Q: The target is a four helix bundle protein from Acidobacteriota: MASSYDDLRAWKQAMDLALAIYRNTRGFPKEELYGLTAQLRRAAVSVPSNIAEGKGRSSDKDFVLFLHHARGSLLELQTQLAIPTDLHYLTMPQAAQLLEQAEILAKTLNALINALKNPMAA

The starting antibody Fv, numbered sequentially along each chain, is: VH: EVQLVQSGAEVKKPGASVKVSCKASGYTFTSYGMHWVRQAPGQGLEWIGGILPLLGKTFYRRKFQGRVTMTADTSTSTVYMELSSLRSEDTAVYYCARFRYVNPETQYWGQGTLVTVSS VL: DVQVTQSPSSLSASVGDRVTITCRSSESLLYNGGINKLSWYLHKPGKAPQLLIYEASNRLSGVPDRFSGSGSGTDFTLTISSLQPEDFATYYCQQLLYDPLTFGQGTKVEIK

Structure prediction before any mutation:
Amino acid sequence: MASSYDDLRAWKQAMDLALAIYRNTRGFPKEELYGLTAQLRRAAVSVPSNIAEGKGRSSDKDFVLFLHHARGSLLELQTQLAIPTDLHYLTMPQAAQLLEQAEILAKTLNALINALKNPMAA
Amino acid sequence: EVQLVQSGAEVKKPGASVKVSCKASGYTFTSYGMHWVRQAPGQGLEWIGGILPLLGKTFYRRKFQGRVTMTADTSTSTVYMELSSLRSEDTAVYYCARFRYVNPETQYWGQGTLVTVSS
Amino acid sequence: DVQVTQSPSSLSASVGDRVTITCRSSESLLYNGGINKLSWYLHKPGKAPQLLIYEASNRLSGVPDRFSGSGSGTDFTLTISSLQPEDFATYYCQQLLYDPLTFGQGTKVEIK
């Protein structure tokens, strides 16, 4: 049986990260609105969306599938941060903050996936 | 547990270079930035620069630009700081640190490396 | 560069005294309007700096209640309500919002 605290925590962490991405991309150049800004925001929103979609499914197997999609979107987001950081759209503290939030969420997602696959361990 | 273990003390002559290592363990190395801070005798803490290993991006305080190079080796979870053209005022204890941005458990400091530059 | 300036540079105090150290930043340290990116450290010779306060007012787990941080924007204060023997050290503030990261010049707290 999956921990209800862990799935609530994962969703809250994902929402916080998505909001942080919106806030930290607010100052990107306008020519990026449909480029890097849109890409980062899309990946960021996809994480909590997949968690919520999976929670609404009727089985833990389906939930795990959506949690893997959420983790995939999170990895995509982490990789995409390289370009705006190299272009100085993000300062070092901004990039570090976002990477740390992503790592915390990644650990929470992995723990949740493991708990759903191994109920006796939970 | 998280640990940052630095290389040992160095004695160098003016004009030489020094390369200090900082080996990280107990966490996902690439997900956190690593910073270098020094303290010269009788002086305060001075940030030198940092590296974000996942992004391969380095940031240096302007004072050190051109003399410092920071690199990361993800296969060994080790960050290096190389300071060139050493002068006597570079004598200091050099620390690596993972600064706190979100999680209180994530800020850690190495034990420090004394670099002595003697003429 | 964003400068953080501490006051005083040094002070002498006795065990039991209330100690107040200020830190002023040349730019606001409010992150996205809500979180002050200002930390306070304790540093003793021969040891790595020790984080005491993060985000201006939050004590790190294990830091005694006598340490408190306050302030917002550009003006910050570290208070030690009743100085203990182990508190004689140098204290630093650090801003973590702007490149480059910067420390205050330090405040040495010495036994009277």

A: Every structure and binding outcome here is a prediction from modeled complexes, not a measurement.

Q: What happens with heavy Leu55 to His and light Tyr31 to Phe?

A: Affinity is expected to fall sharply. Leu55 nestles against target Leu81, Ala82, Thr85 and Leu99, while Tyr31 hydrogen-bonds to target Asn24. Histidine is more polar and phenylalanine lacks the hydroxyl, but without a reliable complex, neither explanation is secure. The starting design remains the template.

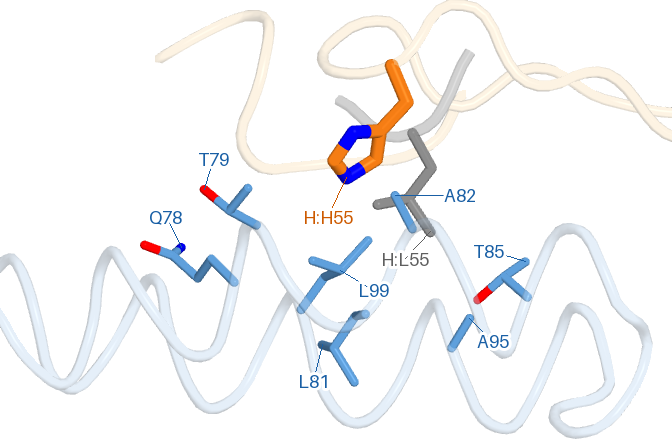
Heavy Leu55 to His, overlaid on the template's pose near target Leu81 and Leu99, with the old side chain gray, the new orange and target residues blue. In every panel, a dashed line is a polar contact in that particular model; a bond that most other predictions lack is treated as absent in the text.

Q: And heavy Asn in place of Lys57, with light Tyr98 to Ser?

A: These are expected to enhance affinity, and both enter the template. Asn57 replaces a salt bridge to target Asp86 with a hydrogen bond. Ser98 rests against target Thr91, and light Leu101 gains contact with target Pro93, so the smaller residue may let that loop settle closer.

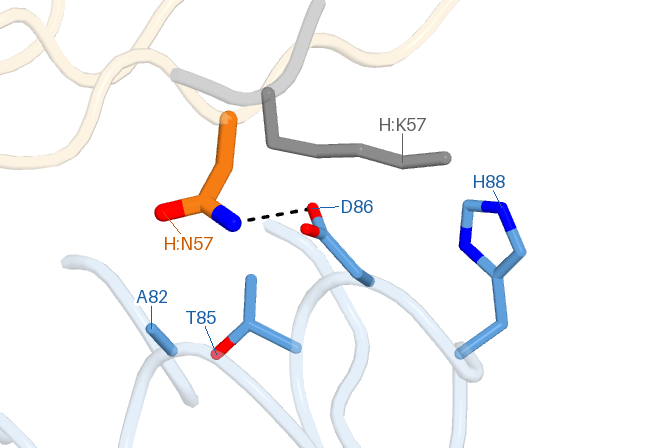
Heavy Lys57 to Asn beside target Thr85 and Asp86.

Q: What about heavy Tyr32 to Glu and heavy Leu52 to Tyr?

A: A large reduction in affinity is expected, so the template stays. No dependable pose emerges. Glu32 might repel target Glu100, which Tyr32 touches, and Tyr52 might crowd leucine's place against target Met92, Ala95 and Ala96.

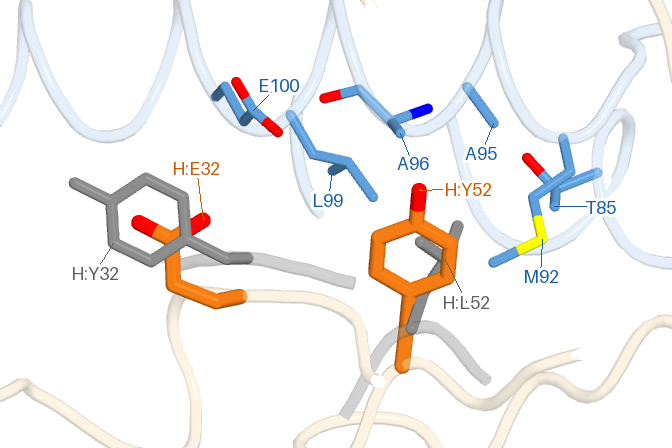
Heavy Leu52 to Tyr and Tyr32 to Glu, overlaid on the template's pose near target Met92 and Glu100.

Q: How do heavy Thr28 to Ala and heavy Arg100 to Tyr fare?

A: Predicted affinity hardly moves, and neither is kept. Ala28 gives up a hydrogen bond to target Lys107, suggesting that bond is dispensable. Either residue at heavy position 100 only grazes target Glu100.

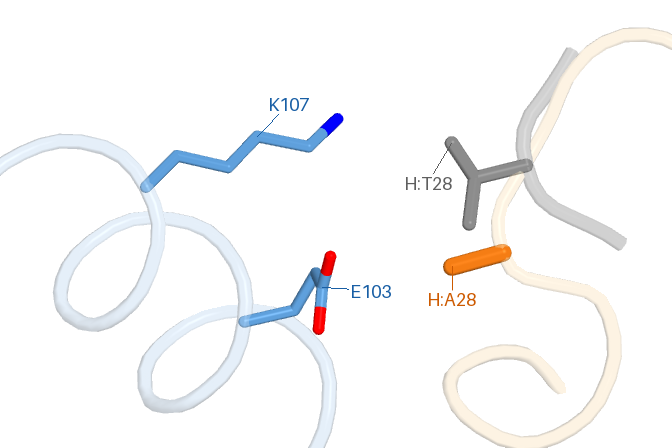
Heavy Thr28 to Ala near target Glu103 and Lys107.

Q: Suppose the heavy chain takes Tyr32 to Asn, Phe59 to Asn and Phe99 to His?

A: That candidate is expected to reduce affinity and is dropped. Phe59 lies against target Thr85, Thr91 and Met92, whereas Asn59 retains only Met92. Asn32 gains a hydrogen bond to target Glu103, and position 99 stays marginal. Lost packing may outweigh the polar gains.

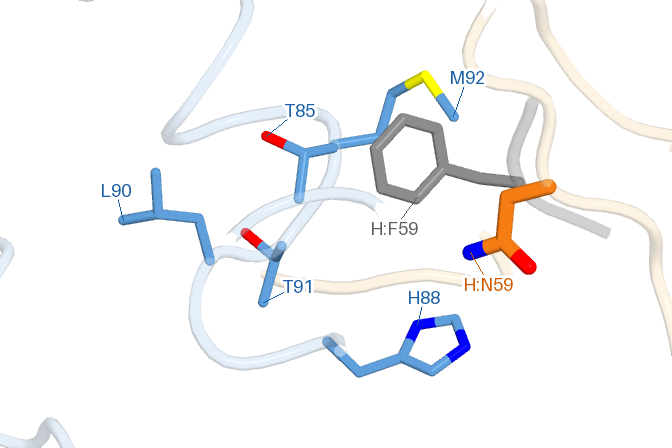
Heavy Phe59 to Asn near target Thr85, Thr91 and Met92.

Q: And heavy Tyr101 to Arg with light Ser98 to Thr?

A: Lower affinity is expected, leaving the template unchanged. Arg101 loses tyrosine's packing against target Ala96 and Gln97 and its backbone hydrogen bond to target Glu100. Thr98 also eases off target Thr91, so either change could contribute.

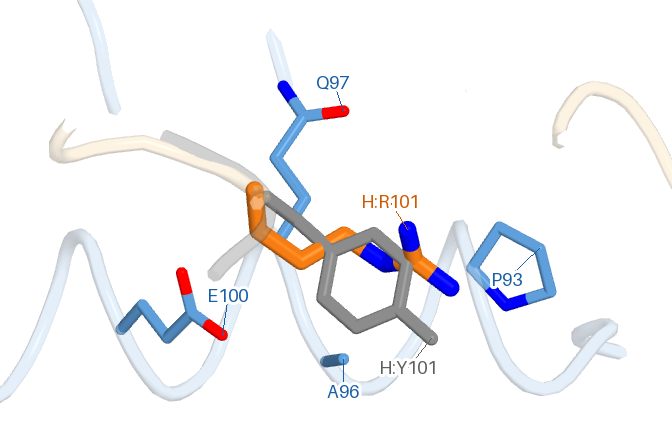
Heavy Tyr101 to Arg beside target Pro93, Ala96, Gln97 and Glu100.

Q: What if light Ser98 to Thr comes with light Leu101 to Asp?

A: Affinity is expected to hold steady, and the pair is set aside. Contacts with target Thr91 and Pro93 fade, perhaps offset by a regained hydrogen bond from light Lys37 to target Gln97.

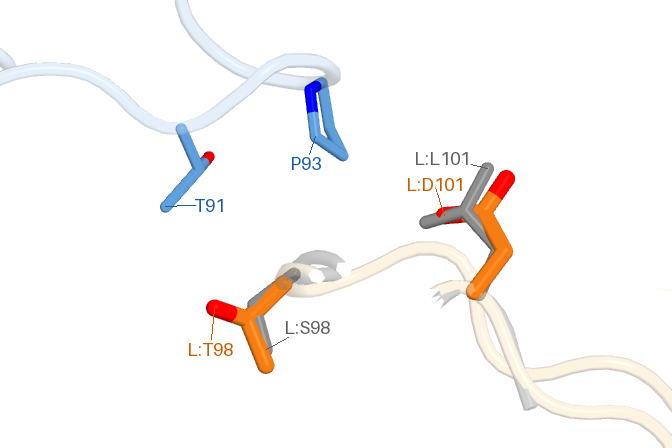
Light Ser98 to Thr and Leu101 to Asp near target Thr91 and Pro93.

Q: How about heavy Ser31 to Gly and light Leu101 to Arg?

A: They are expected to reduce affinity greatly and are discarded. Glycine removes a side chain touching target Glu103, and arginine puts bulk and charge beside target Pro93. With no trustworthy pose, these remain possible causes only.

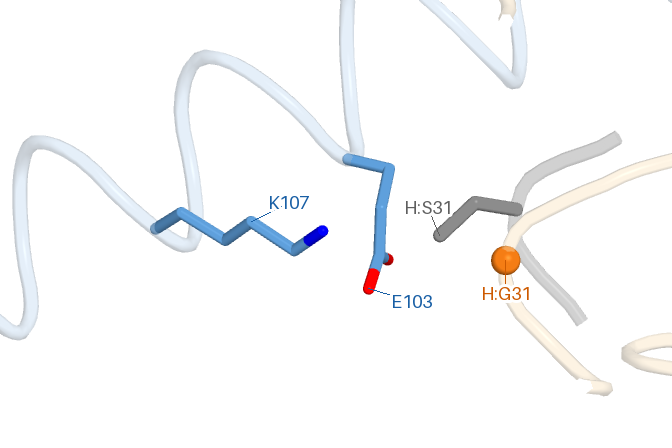
Heavy Ser31 to Gly, overlaid on the template's pose near target Glu103 and Lys107.

Q: What comes of heavy Gly50 to Phe, light Tyr31 to His and light Asp99 to Asn?

A: Expected affinity drops steeply, and the template stands. The complex cannot be placed reliably. Phe50 might crowd target Met92, whose backbone Asp99 hydrogen-bonds to, while His31 might miss tyrosine's bonds to target Asn24 and Gln97.

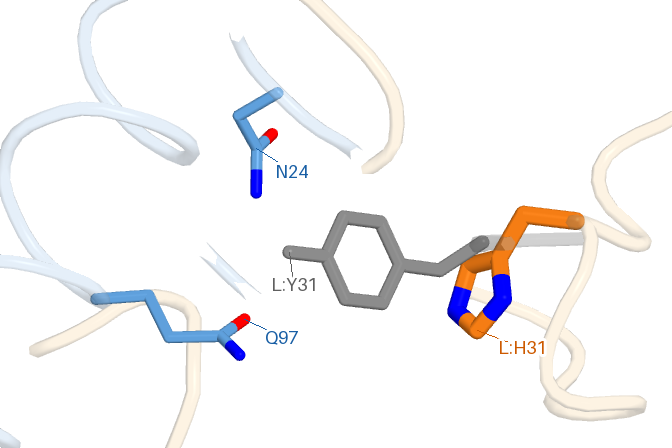
Light Tyr31 to His, overlaid on the template's pose near target Asn24 and Gln97.

Q: And heavy Phe59 to Leu with light Ser98 to Thr?

A: This pair is expected to reduce affinity severely and is not kept. Leu59 merely brushes target Met92, losing the ring's broad contact, and Thr98 loosens from target Thr91. Thr98 also appears in a neutral candidate, so suspicion falls on the missing ring, though that change is not isolated.

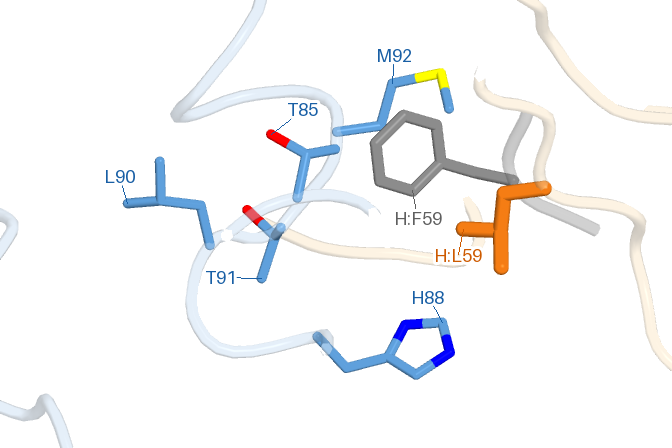
Heavy Phe59 to Leu near target Thr85, Thr91 and Met92.

Q: What do heavy Arg100 to Lys and light Gly33 to Asp do?

A: Enhanced affinity is expected, making this the template. Lys100, like arginine, scarcely reaches target Glu100, and Asp33 adds only a faint touch on target Gln97. The contacts do not explain the gain.

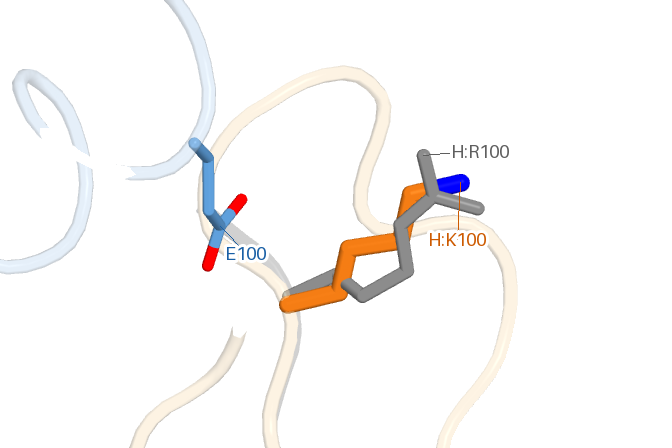
Heavy Arg100 to Lys near target Glu100.

Q: How about Leu55 to Tyr, Asn57 to Lys and Lys100 to Ser, all heavy?

A: Together they are expected to enhance affinity, and all join the template. Leu55 by now contacts only target Ala82. Tyr55 covers target Leu81, Ala82, Thr85 and Leu99 and hydrogen-bonds to the backbone of target Gln78 and Ala82, a plausible fit for a ring with a polar tip. Lys57 trades hydrogen bonds with target Ala82 and Asp86 for one with His88, and Ser100 bonds to target Glu100. The credit cannot be divided.

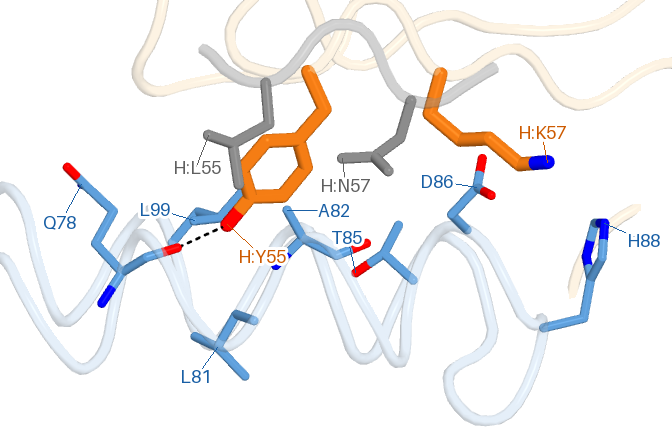
Heavy Leu55 to Tyr and Asn57 to Lys near target Gln78, Ala82, Asp86 and His88.

Q: And heavy Tyr55 to Trp with light Tyr31 to Arg?

A: No real shift in affinity is expected, so both tyrosines stay. Trp55 preserves the packing without the backbone bonds, hinting that covering this patch matters more. Arg31 hydrogen-bonds to target Gln97 instead of Asn24.

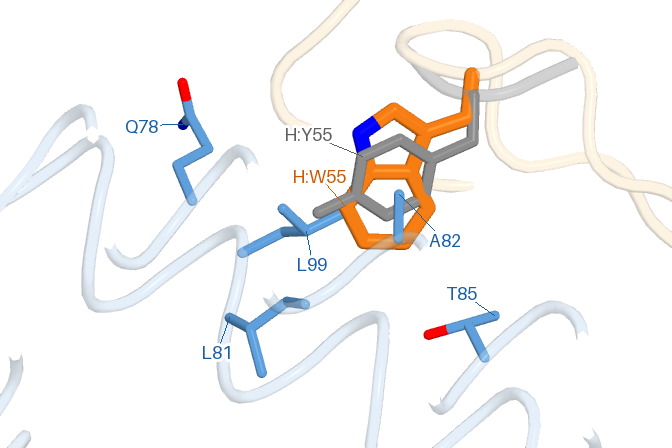
Heavy Tyr55 to Trp beside target Leu81, Ala82, Thr85 and Leu99.

Q: What about heavy Lys57 to Ser, heavy Val102 to Tyr and light Asn32 to Gln?

A: Predicted affinity is similar, and the template is retained. Ser57 hydrogen-bonds to target Asp86 rather than His88, and Gln32 to target Arg26 rather than Arg23 and Asn24. Tyr102 keeps the backbone bond to target Glu100. The exchanges appear to balance.

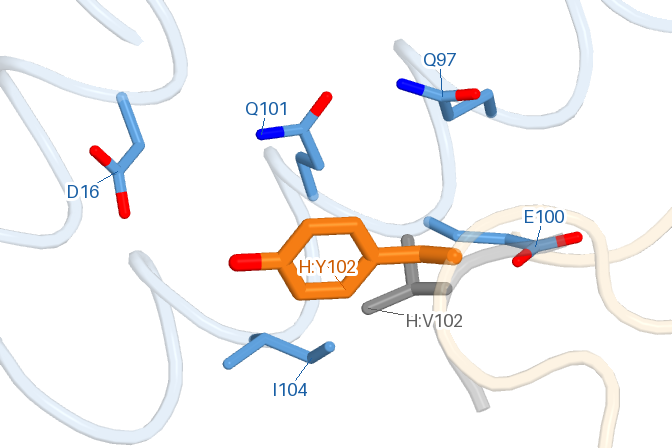
Heavy Val102 to Tyr near target Gln97, Glu100, Gln101 and Ile104.

Q: How do heavy Ser31 to Asn, light Tyr31 to Ser and light Ser98 to His fare?

A: They are expected to reduce affinity, and none is adopted. Heavy Asn31 loses the hydrogen bond to target Glu103. Light Ser31 loses tyrosine's contacts with target Asn24 and Gln94, and His98 finds no lasting partner. These losses probably add up.

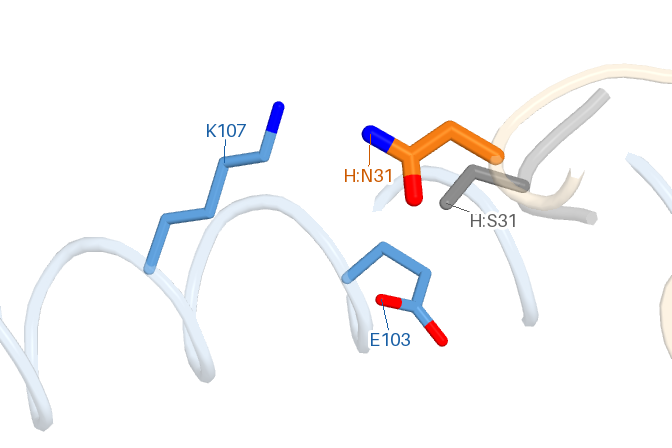
Heavy Ser31 to Asn near target Glu103 and Lys107.

Q: Which design is best overall?

A: The template carrying heavy Tyr55 and Ser100 and light Asp33 and Ser98, with heavy Lys57 restored. Its complex is modeled confidently, and its expected affinity is far above the starting design's: VH: EVQLVQSGAEVKKPGASVKVSCKASGYTFTSYGMHWVRQAPGQGLEWIGGILPLYGKTFYRRKFQGRVTMTADTSTSTVYMELSSLRSEDTAVYYCARFSYVNPETQYWGQGTLVTVSS VL: DVQVTQSPSSLSASVGDRVTITCRSSESLLYNDGINKLSWYLHKPGKAPQLLIYEASNRLSGVPDRFSGSGSGTDFTLTISSLQPEDFATYYCQQLLSDPLTFGQGTKVEIK

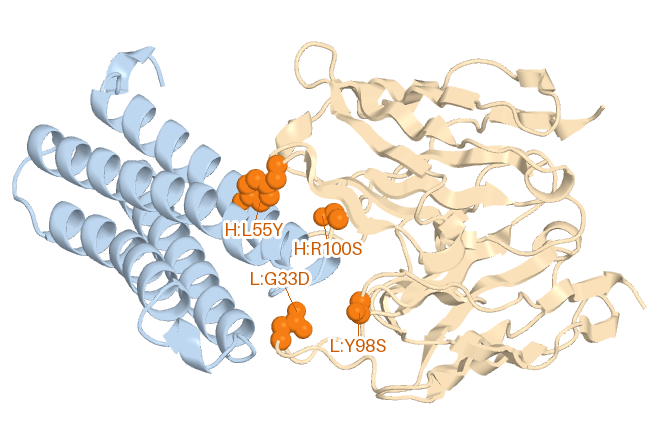
The whole final complex, target pale blue and binder pale orange, with side chains that differ from the start as orange spheres.

Q: What does this target want from a binder?

A: The predictions favor aromatic packing: heavy Tyr55 or Trp55 over target Leu81, Ala82, Thr85 and Leu99, heavy Phe59 against target Met92, and heavy Tyr101 along target Pro93, Ala96 and Gln97. They also favor hydrogen bonds to target Glu100 from heavy Ser100 and the backbone of heavy 101 and 102, to target Glu103 from heavy Ser31, and to the backbone of target Met92 from light Asp99. Heavy 57 accepts several polar residues, while light 31 seems to need a long hydrogen-bonding one.

Because changes come in groups, the cautions are inferences: avoid removing the rings at heavy 32, 59 and 101, adding bulk at heavy 50 and 52, or placing an acid at heavy 32, beside target Glu100.